Q: The target is a DUF3368 domain-containing protein from a Candidatus Lokiarchaeota archaeon.

Target sequence: MKIVISDASMLILVSKLDILDTMLVTFGSIIIPEGVRVEVVDRGKEGKKMDALLVEKRINDGKILVKRFSKDDEKNKLMNDFNIHSGEAEAILLYLEEKADLLGTDDYQTLKTCKILNIHYFTTPLFLLQGHINQNIEKAFALRKLERLSKLGWYKDEIIGYFTNAIKNVKW

Starting binder: MEELKKRYQEVFLELVNVLAREKSFFHIVGSVVQGEPPPGGSVDKLSPKARKLYEELKSVAEKIKEAEQ

Predicted structure:
Amino acid sequence: MKIVISDASMLILVSKLDILDTMLVTFGSIIIPEGVRVEVVDRGKEGKKMDALLVEKRINDGKILVKRFSKDDEKNKLMNDFNIHSGEAEAILLYLEEKADLLGTDDYQTLKTCKILNIHYFTTPLFLLQGHINQNIEKAFALRKLERLSKLGWYKDEIIGYFTNAIKNVKW
Amino acid sequence: MEELKKRYQEVFLELVNVLAREKSFFHIVGSVVQGEPPPGGSVDKLSPKARKLYEELKSVAEKIKEAEQ
């Protein structure tokens, strides 16, 4: 069974695209640091965001596991060295501490940090492509979610286009 | 420029096809799409065919980056 960590960026994005449950079925469960829970659930509920309620429900269901992280000095060093936010730094450190298999992120600075630190990561477009190739996500579903992702503006249209073309045309 | 981006798309699809057939996929594709080096040691584990496509994709990406500057 894979140990999968998610940061705040990915949790928010997959909730907006209505694929959080698709991801939880794929991995069985995911792990997030407590600081990510505070950011996404507690602060999201103060802003009356529906994403927060869904994530909270999946925590209560035991599908999203929350882990406390206590190495503030290491977190602050990562934040400063790599110019990433607290929730992303906590996710990276939790990945290392748990000897996780994957870190899910859609934040550009966090992606760069993962590449430097040799962390095995995935992004939401990559999740959709991999799921389609593994026959866990139907083509039409994946393409519809990529179209919605394009409208959110998190990724350049060129990047979305590469994944769209791959999903349409992959031959294994 | 248009030719380079078209070439990038073609090589990307072929790399995806090869990795899918070999069941060796996830993080290499993500690295190339973002224009960043993959995690250390991961390229060494690629088959010769996937390695060749990865190197070509990287080369095309560098030419696109240079042309945009």

A: All structures and outcomes here are computed predictions, with nothing measured in a lab.

Q: The first round is Y8L+Q9R+E36Q. Binder Y8 and Q9 rest on target Y162, Q9 also hydrogen-bonds to target N165, and E36 lies against target K115. How would affinity compare?

A: Predicted affinity is comparable, so the starting design remains the baseline. L8 and R9 still reach target Y162, the N165 bond disappears, and Q36 hydrogen-bonds to target Y108. Gains and losses may cancel.

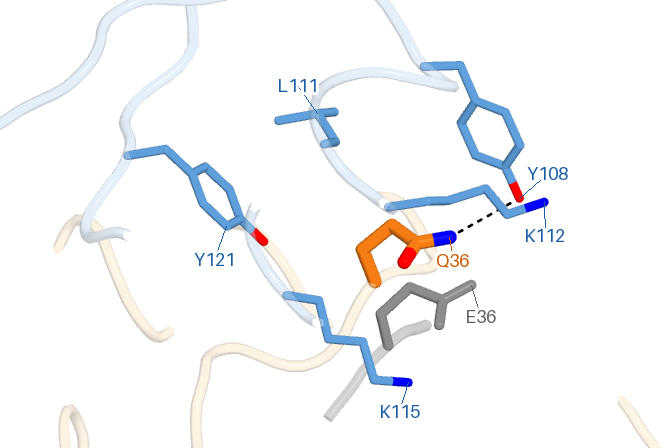
E36Q near target Y108, K112 and K115, with the old side chain gray, the new one orange and target residues blue. Here and below, any dashes link polar atoms that lie close in one sampled model; a bond that most other predictions lack is treated as absent in the text.

Q: In A20W+F25Y+F26I, A20 touches target I133, F25 touches Q130 and I133, and F26 sits among L102, F122, L126 and Q130. Would this give me a better binder?

A: No, a far worse one is predicted, and the baseline stays. No reliable binding pose emerges. Tryptophan may be too large for alanine's place, but the changes cannot be judged separately.

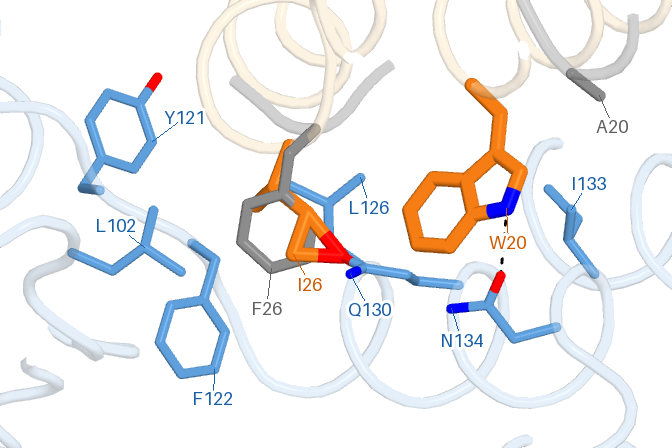
F26I and A20W with target F122, L126, Q130 and I133.

Q: Does Q9D+F26W+P37A strengthen or weaken the grip? Q9 contacts target Y162 and N165, F26 covers the patch around F122, and P37 grazes K115.

A: It weakens the modelled grip and is dropped. W26 additionally reaches the target's F27 and F127, but the binder shifts, D9 and A37 hold no lasting contact, and Y8 leaves target Y162. The bigger ring may displace the first helix, or aspartate may be too short and polar for position 9.

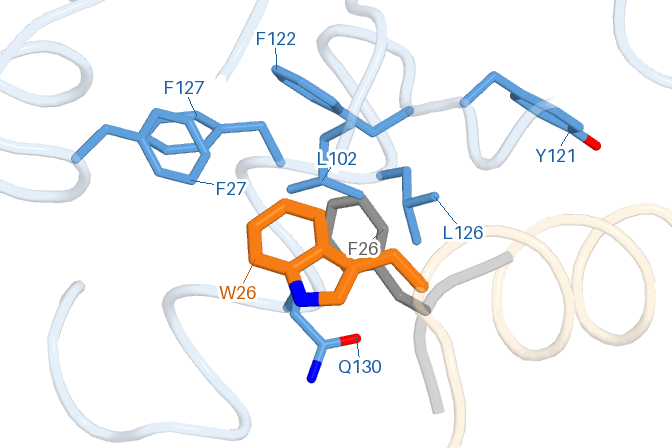
F26W among target F27, L102, F122, L126, F127 and Q130.

Q: Does F26N alone compromise binding, given that F26 contacts target L102, F122, L126 and Q130?

A: No, it is a predicted improvement and becomes the baseline. N26 only brushes target Q130, but on the first helix F12 gains target L129 and F163, and V16 trades A166 for I133. Removing the ring may let the binder seat better overall.

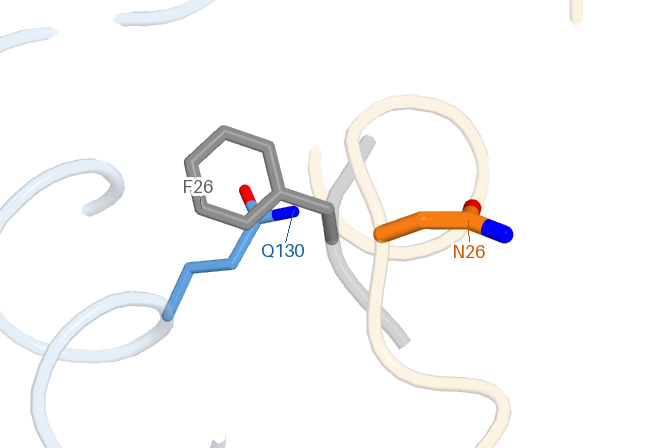
F26N near target Q130, with the old binder laid onto the new pose.

Q: Imagine V29L+S31A+E36D. V29 now has no stable contact, S31 grazes target L126, and E36 rests on K115. Where would affinity stand?

A: Lower, by prediction, so none is kept. L29 reaches target L126, A31 packs against Y121 and makes a backbone hydrogen bond to it, and D36 forms a salt bridge with K115. These look favorable and leave the decline unexplained.

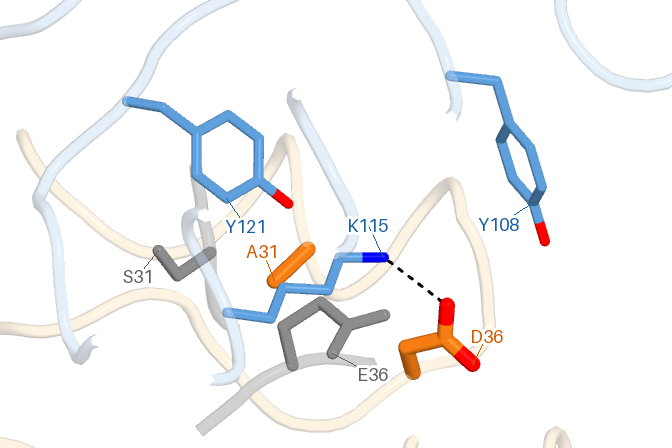
E36D and S31A near target Y108, K115 and Y121, with the old binder laid onto the new pose.

Q: Would ordering Q9M+H27Q+E36D get me a better binder? Q9 lies on target Y162 and N165, H27 on L102, and E36 on K115.

A: Yes, a better one is predicted, and all three enter the baseline. The pose shifts. M9 retains the contacts of Q9, Q27 and N26 hydrogen-bond to the target's Y121 backbone, and D36 pairs with K115 and hydrogen-bonds to Y108. Polar anchoring along this target loop may help, though E36D was also in the previous round's weaker design, and no change can claim sole credit.

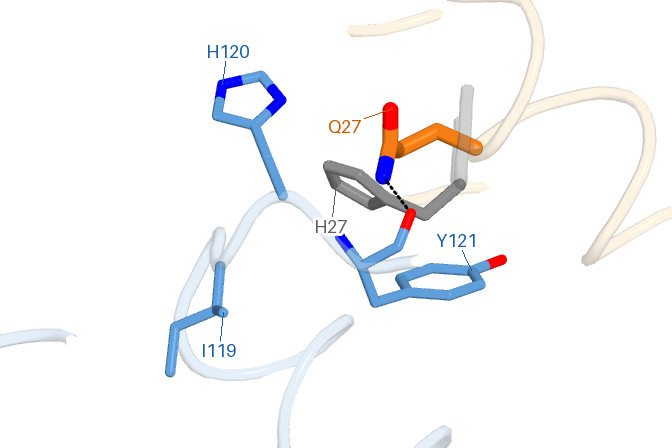
H27Q beside target I119, H120 and Y121, with the old binder laid onto the new pose.

Q: F12 leans on target Y162. What does F12Y do to the grip?

A: It greatly weakens the predicted grip, so F12 stays. Y12 still touches target Y162, but F25 loses target L129, and N26 loses F122 and its bond to Y121. The added hydroxyl may fit poorly in largely nonpolar surroundings and disturb how the second helix sits.

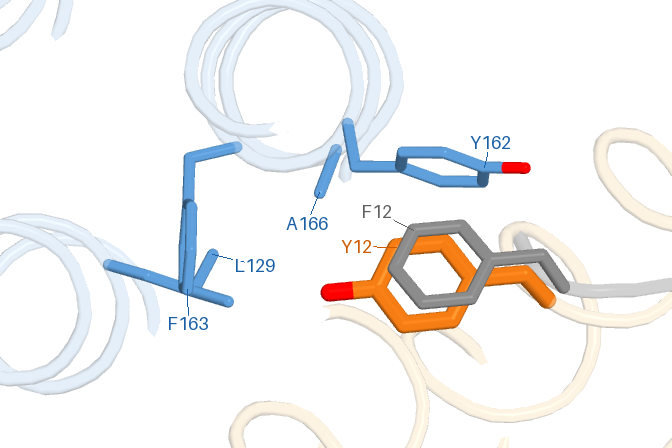
F12Y among target L129, Y162, F163 and A166.

Q: Does F12V+V29Q+Q34G compromise binding? These residues touch target Y162, L126 and Y108, respectively.

A: Yes, severely in the prediction, and it is set aside. There is no dependable pose to inspect. Plausibly, valine covers too little surface, glutamine is too polar beside target L126, or glycine loosens the helix.

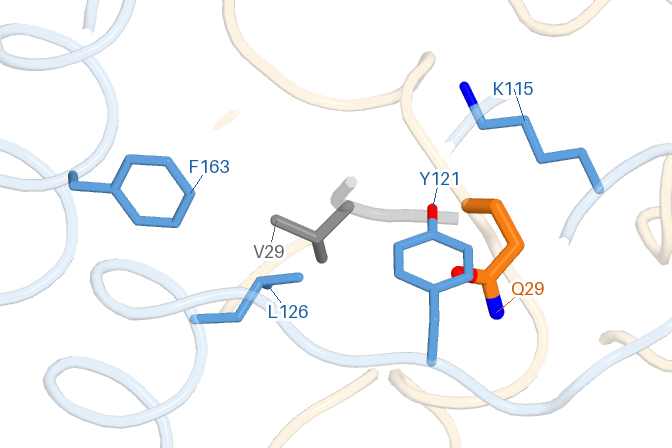
V29Q near target Y121, L126 and F163, with the variant laid onto the earlier design's pose.

Q: With Y8H+E22S+Q34F, how would affinity compare? Y8 rests on target Y162, Q34 rests on Y108, and E22 has no consistent partner.

A: Predicted affinity is higher, and all three carry forward. H8 hydrogen-bonds to target Y162, S22 skims Q130, and F34 nestles among T123, L126, Y155, I159 and F163. Binder F12 also gains target L129 and A166. Filling a mostly hydrophobic pocket with F34 is an attractive explanation, although that change is not isolated.

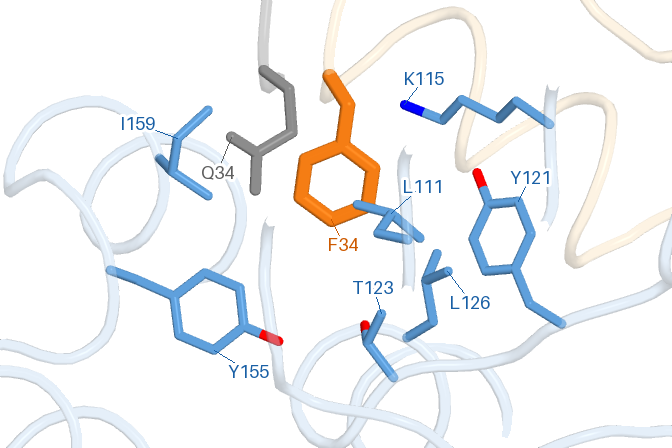
Q34F with target T123, L126, Y155 and I159.

Q: Would R21H+G41E+K52A make a better binder? R21 just reaches target N134, while G41 and K52 have no regular contact.

A: No, a worse one is expected, and the baseline holds. H21 hydrogen-bonds to target N134, and E41 and A52 stay unengaged. However, M9 loses target A166 and F12 loses L129, so the new bond may come at the expense of hydrophobic packing.

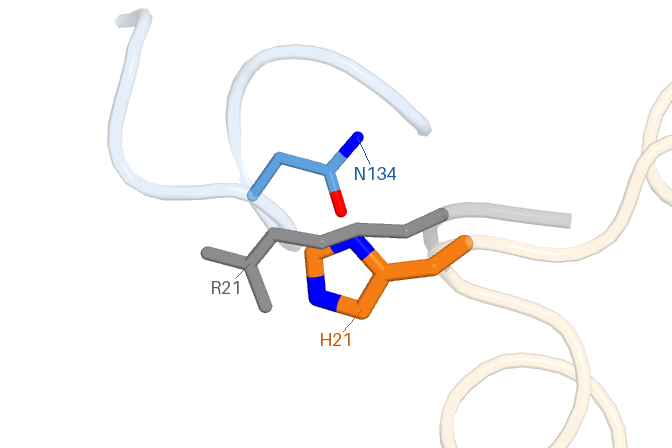
R21H beside target N134.

Q: K65, on the third helix, makes no sustained contact with the target. Does K65R tighten or loosen the grip?

A: Neither, as the modelled grip is essentially unchanged, and K65 stays. R65 also finds no partner, as one might expect of a swap that preserves charge away from the interface.

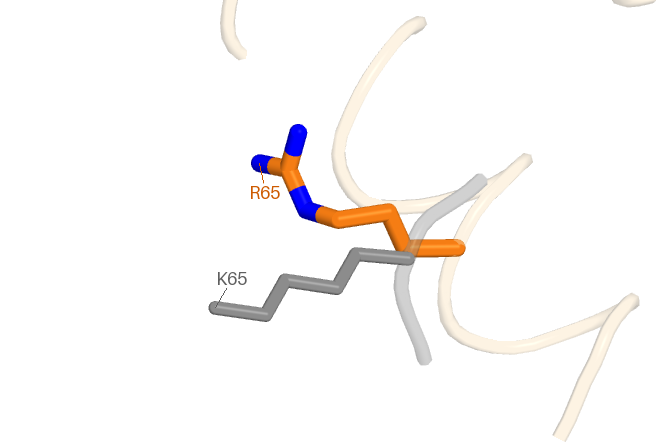
K65R, with no target residue close enough to draw.

Q: Does G41E by itself compromise binding? G41 is a loop residue without a settled target contact.

A: No, it matches the baseline in the prediction and is not adopted. E41 hydrogen-bonds to target N118, but a bond from a flexible loop may be worth little. This suggests that the earlier decline with R21H+G41E+K52A involves R21H, K52A or the combination.

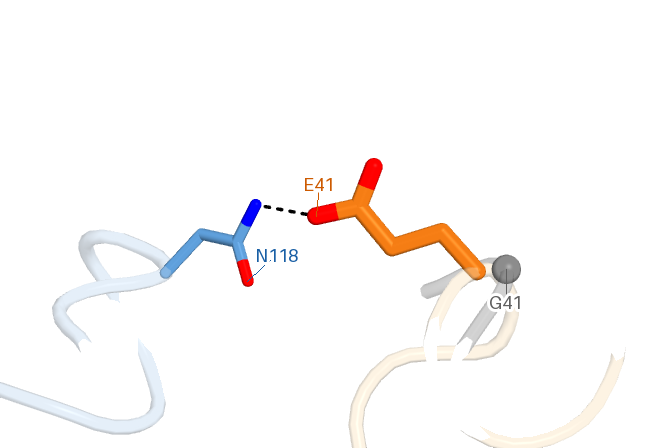
G41E beside target N118.

Q: Suppose the only difference is K45Q, at another loop position with no steady partner. How would affinity compare?

A: It is computed to be about the same, so K45 remains. Q45 does not engage the target either, and this charge seems to matter little.

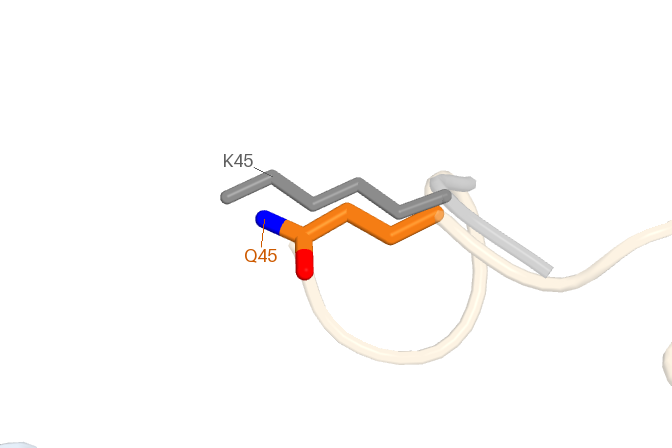
K45Q, with no target residue near enough to show.

Q: Would ordering G30A+S31N+F34M give me a better binder? G30 and S31 lightly touch target Y121, G30 also brushes L126, and F34 occupies the pocket by Y155 and I159.

A: No, the predicted binder is far worse and is discarded. A30 presses on target Y121, N31 and M34 make only glancing contacts, and Q27 loses its bond to the Y121 backbone. Losing the ring probably leaves the pocket underfilled, and extra bulk at 30 and 31 may push the helix away.

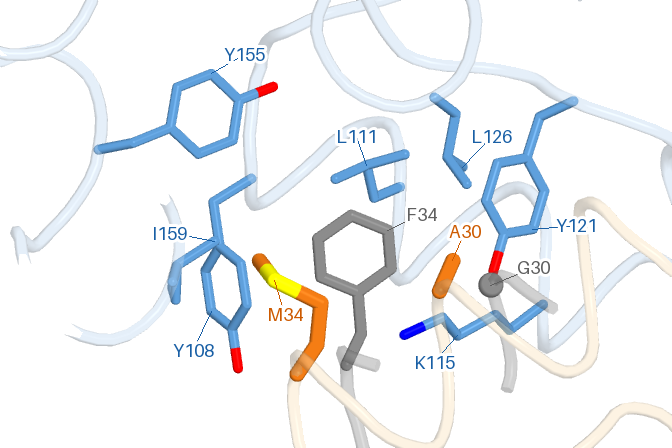
F34M and G30A with target Y121, L126, Y155 and I159.

Q: How does F25S+V29W+S31A affect the grip? F25 lies on target L129 and Q130, V29 lies on L126, and S31 skims Y121.

A: The predicted grip is much weaker, leaving the baseline in place. The binder moves, S25 and A31 hold no contact, and W29 spreads across target L126 and Q130. Binder F12 loses target L129 as well. A large ring at 29 apparently cannot make up for the packing lost elsewhere, and may itself cause the shift.

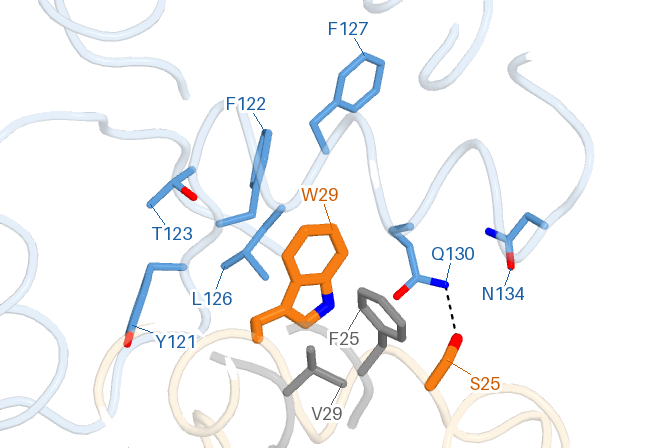
V29W and F25S near target F122, L126, F127 and Q130.

Q: Does F12L+V29W+F34N compromise binding? F12 contacts target L129, Y162 and A166, V29 contacts L126, and F34 fills its pocket.

A: Yes, heavily by prediction, and nothing is retained. No trustworthy pose forms. Removing both aromatic anchors while enlarging position 29 probably spoils the hydrophobic fit.

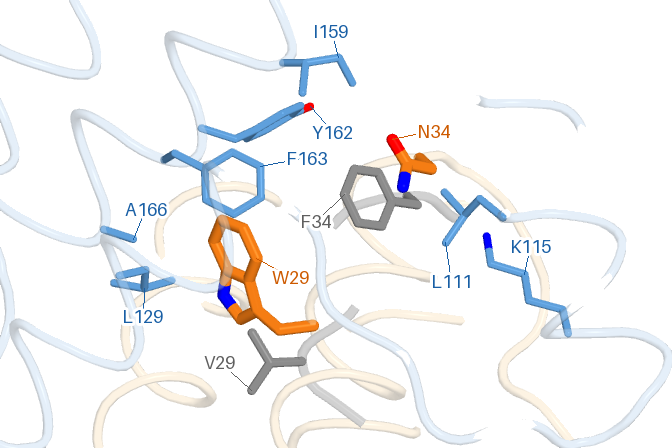
F34N and V29W with target L129, I159, Y162 and F163.

Q: Consider F12V+F25I+S31R. F12 and F25 share target L129, and S31 sits lightly against Y121. How would affinity compare?

A: Expected affinity is far lower, so the baseline stands. Again the pose is too uncertain to read. Valine and isoleucine lack the reach of the rings and favor helices less, while arginine may be too bulky at 31. Any of these could contribute.

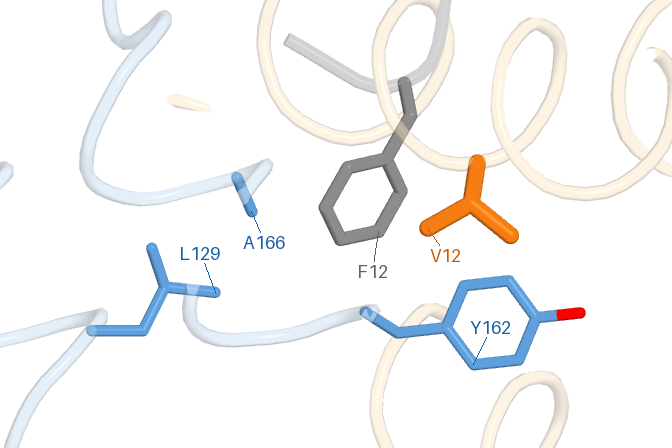
F12V among target L129, Y162 and A166.

Q: Would L13N+Q27L+D36W yield a better binder? L13 rests on target A166 and N169, Q27 hydrogen-bonds to the Y121 backbone, and D36 pairs with K115.

A: No, a worse one is predicted, and it is not kept. N13 hydrogen-bonds to target N165, L27 keeps its packing without the backbone bond, and W36 covers Y108, L111, K112 and K115, with a hydrogen bond to Y108 but no salt bridge. F12 also loses target L129 and A166. The added surface seemingly fails to repay these losses.

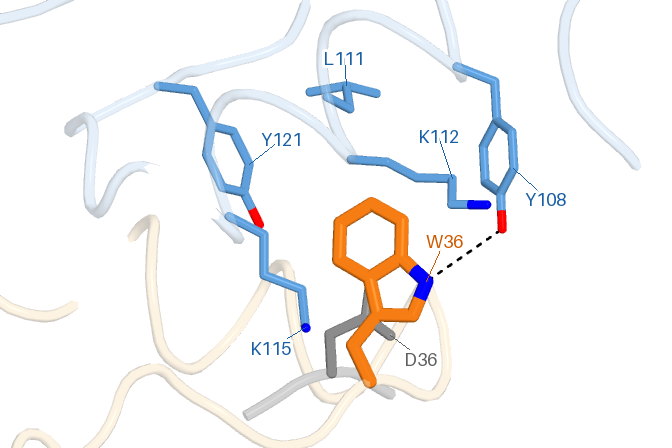
D36W with target Y108, L111, K112 and K115.

Q: Which design is best overall?

A: The one carrying Y8H+Q9M+E22S+F26N+H27Q+Q34F+E36D. It is predicted to bind far better than the start, with a confidently modelled interface.

Final sequence: MEELKKRHMEVFLELVNVLARSKSFNQIVGSVVFGDPPPGGSVDKLSPKARKLYEELKSVAEKIKEAEQ

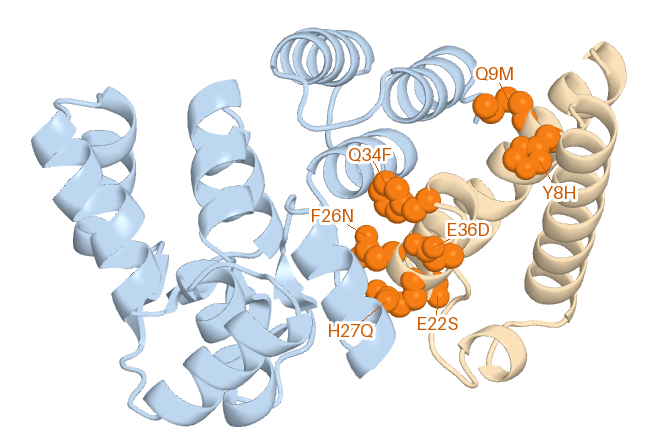
The final complex, with the target pale blue, the binder pale orange and side chains that differ from the start as orange spheres.

Q: What does this target want from a binder?

A: The predictions favor a hydrophobic center with polar edges. Phenylalanine suits binder position 12, against target L129, Y162 and A166, as well as 25, on L129 and Q130, and 34, in the pocket by Y155, I159 and F163. Nonpolar M9, L13, V16, V29 and V33 complete that surface.

At the edges, the favored design has H8 hydrogen-bonding to target Y162, Q27 to the Y121 backbone, and D36 pairing with K115. Position 26 does better with asparagine than phenylalanine, despite touching less.

The predictions argue most directly against tyrosine at 12. They also discourage giving up the rings at 12, 25 and 34 or adding bulk at 20 and 29 to 31, though that evidence comes from combined changes. The single changes at 41, 45 and 65 offer no predicted gain, and extra contacts are a poor guide when the central packing slips.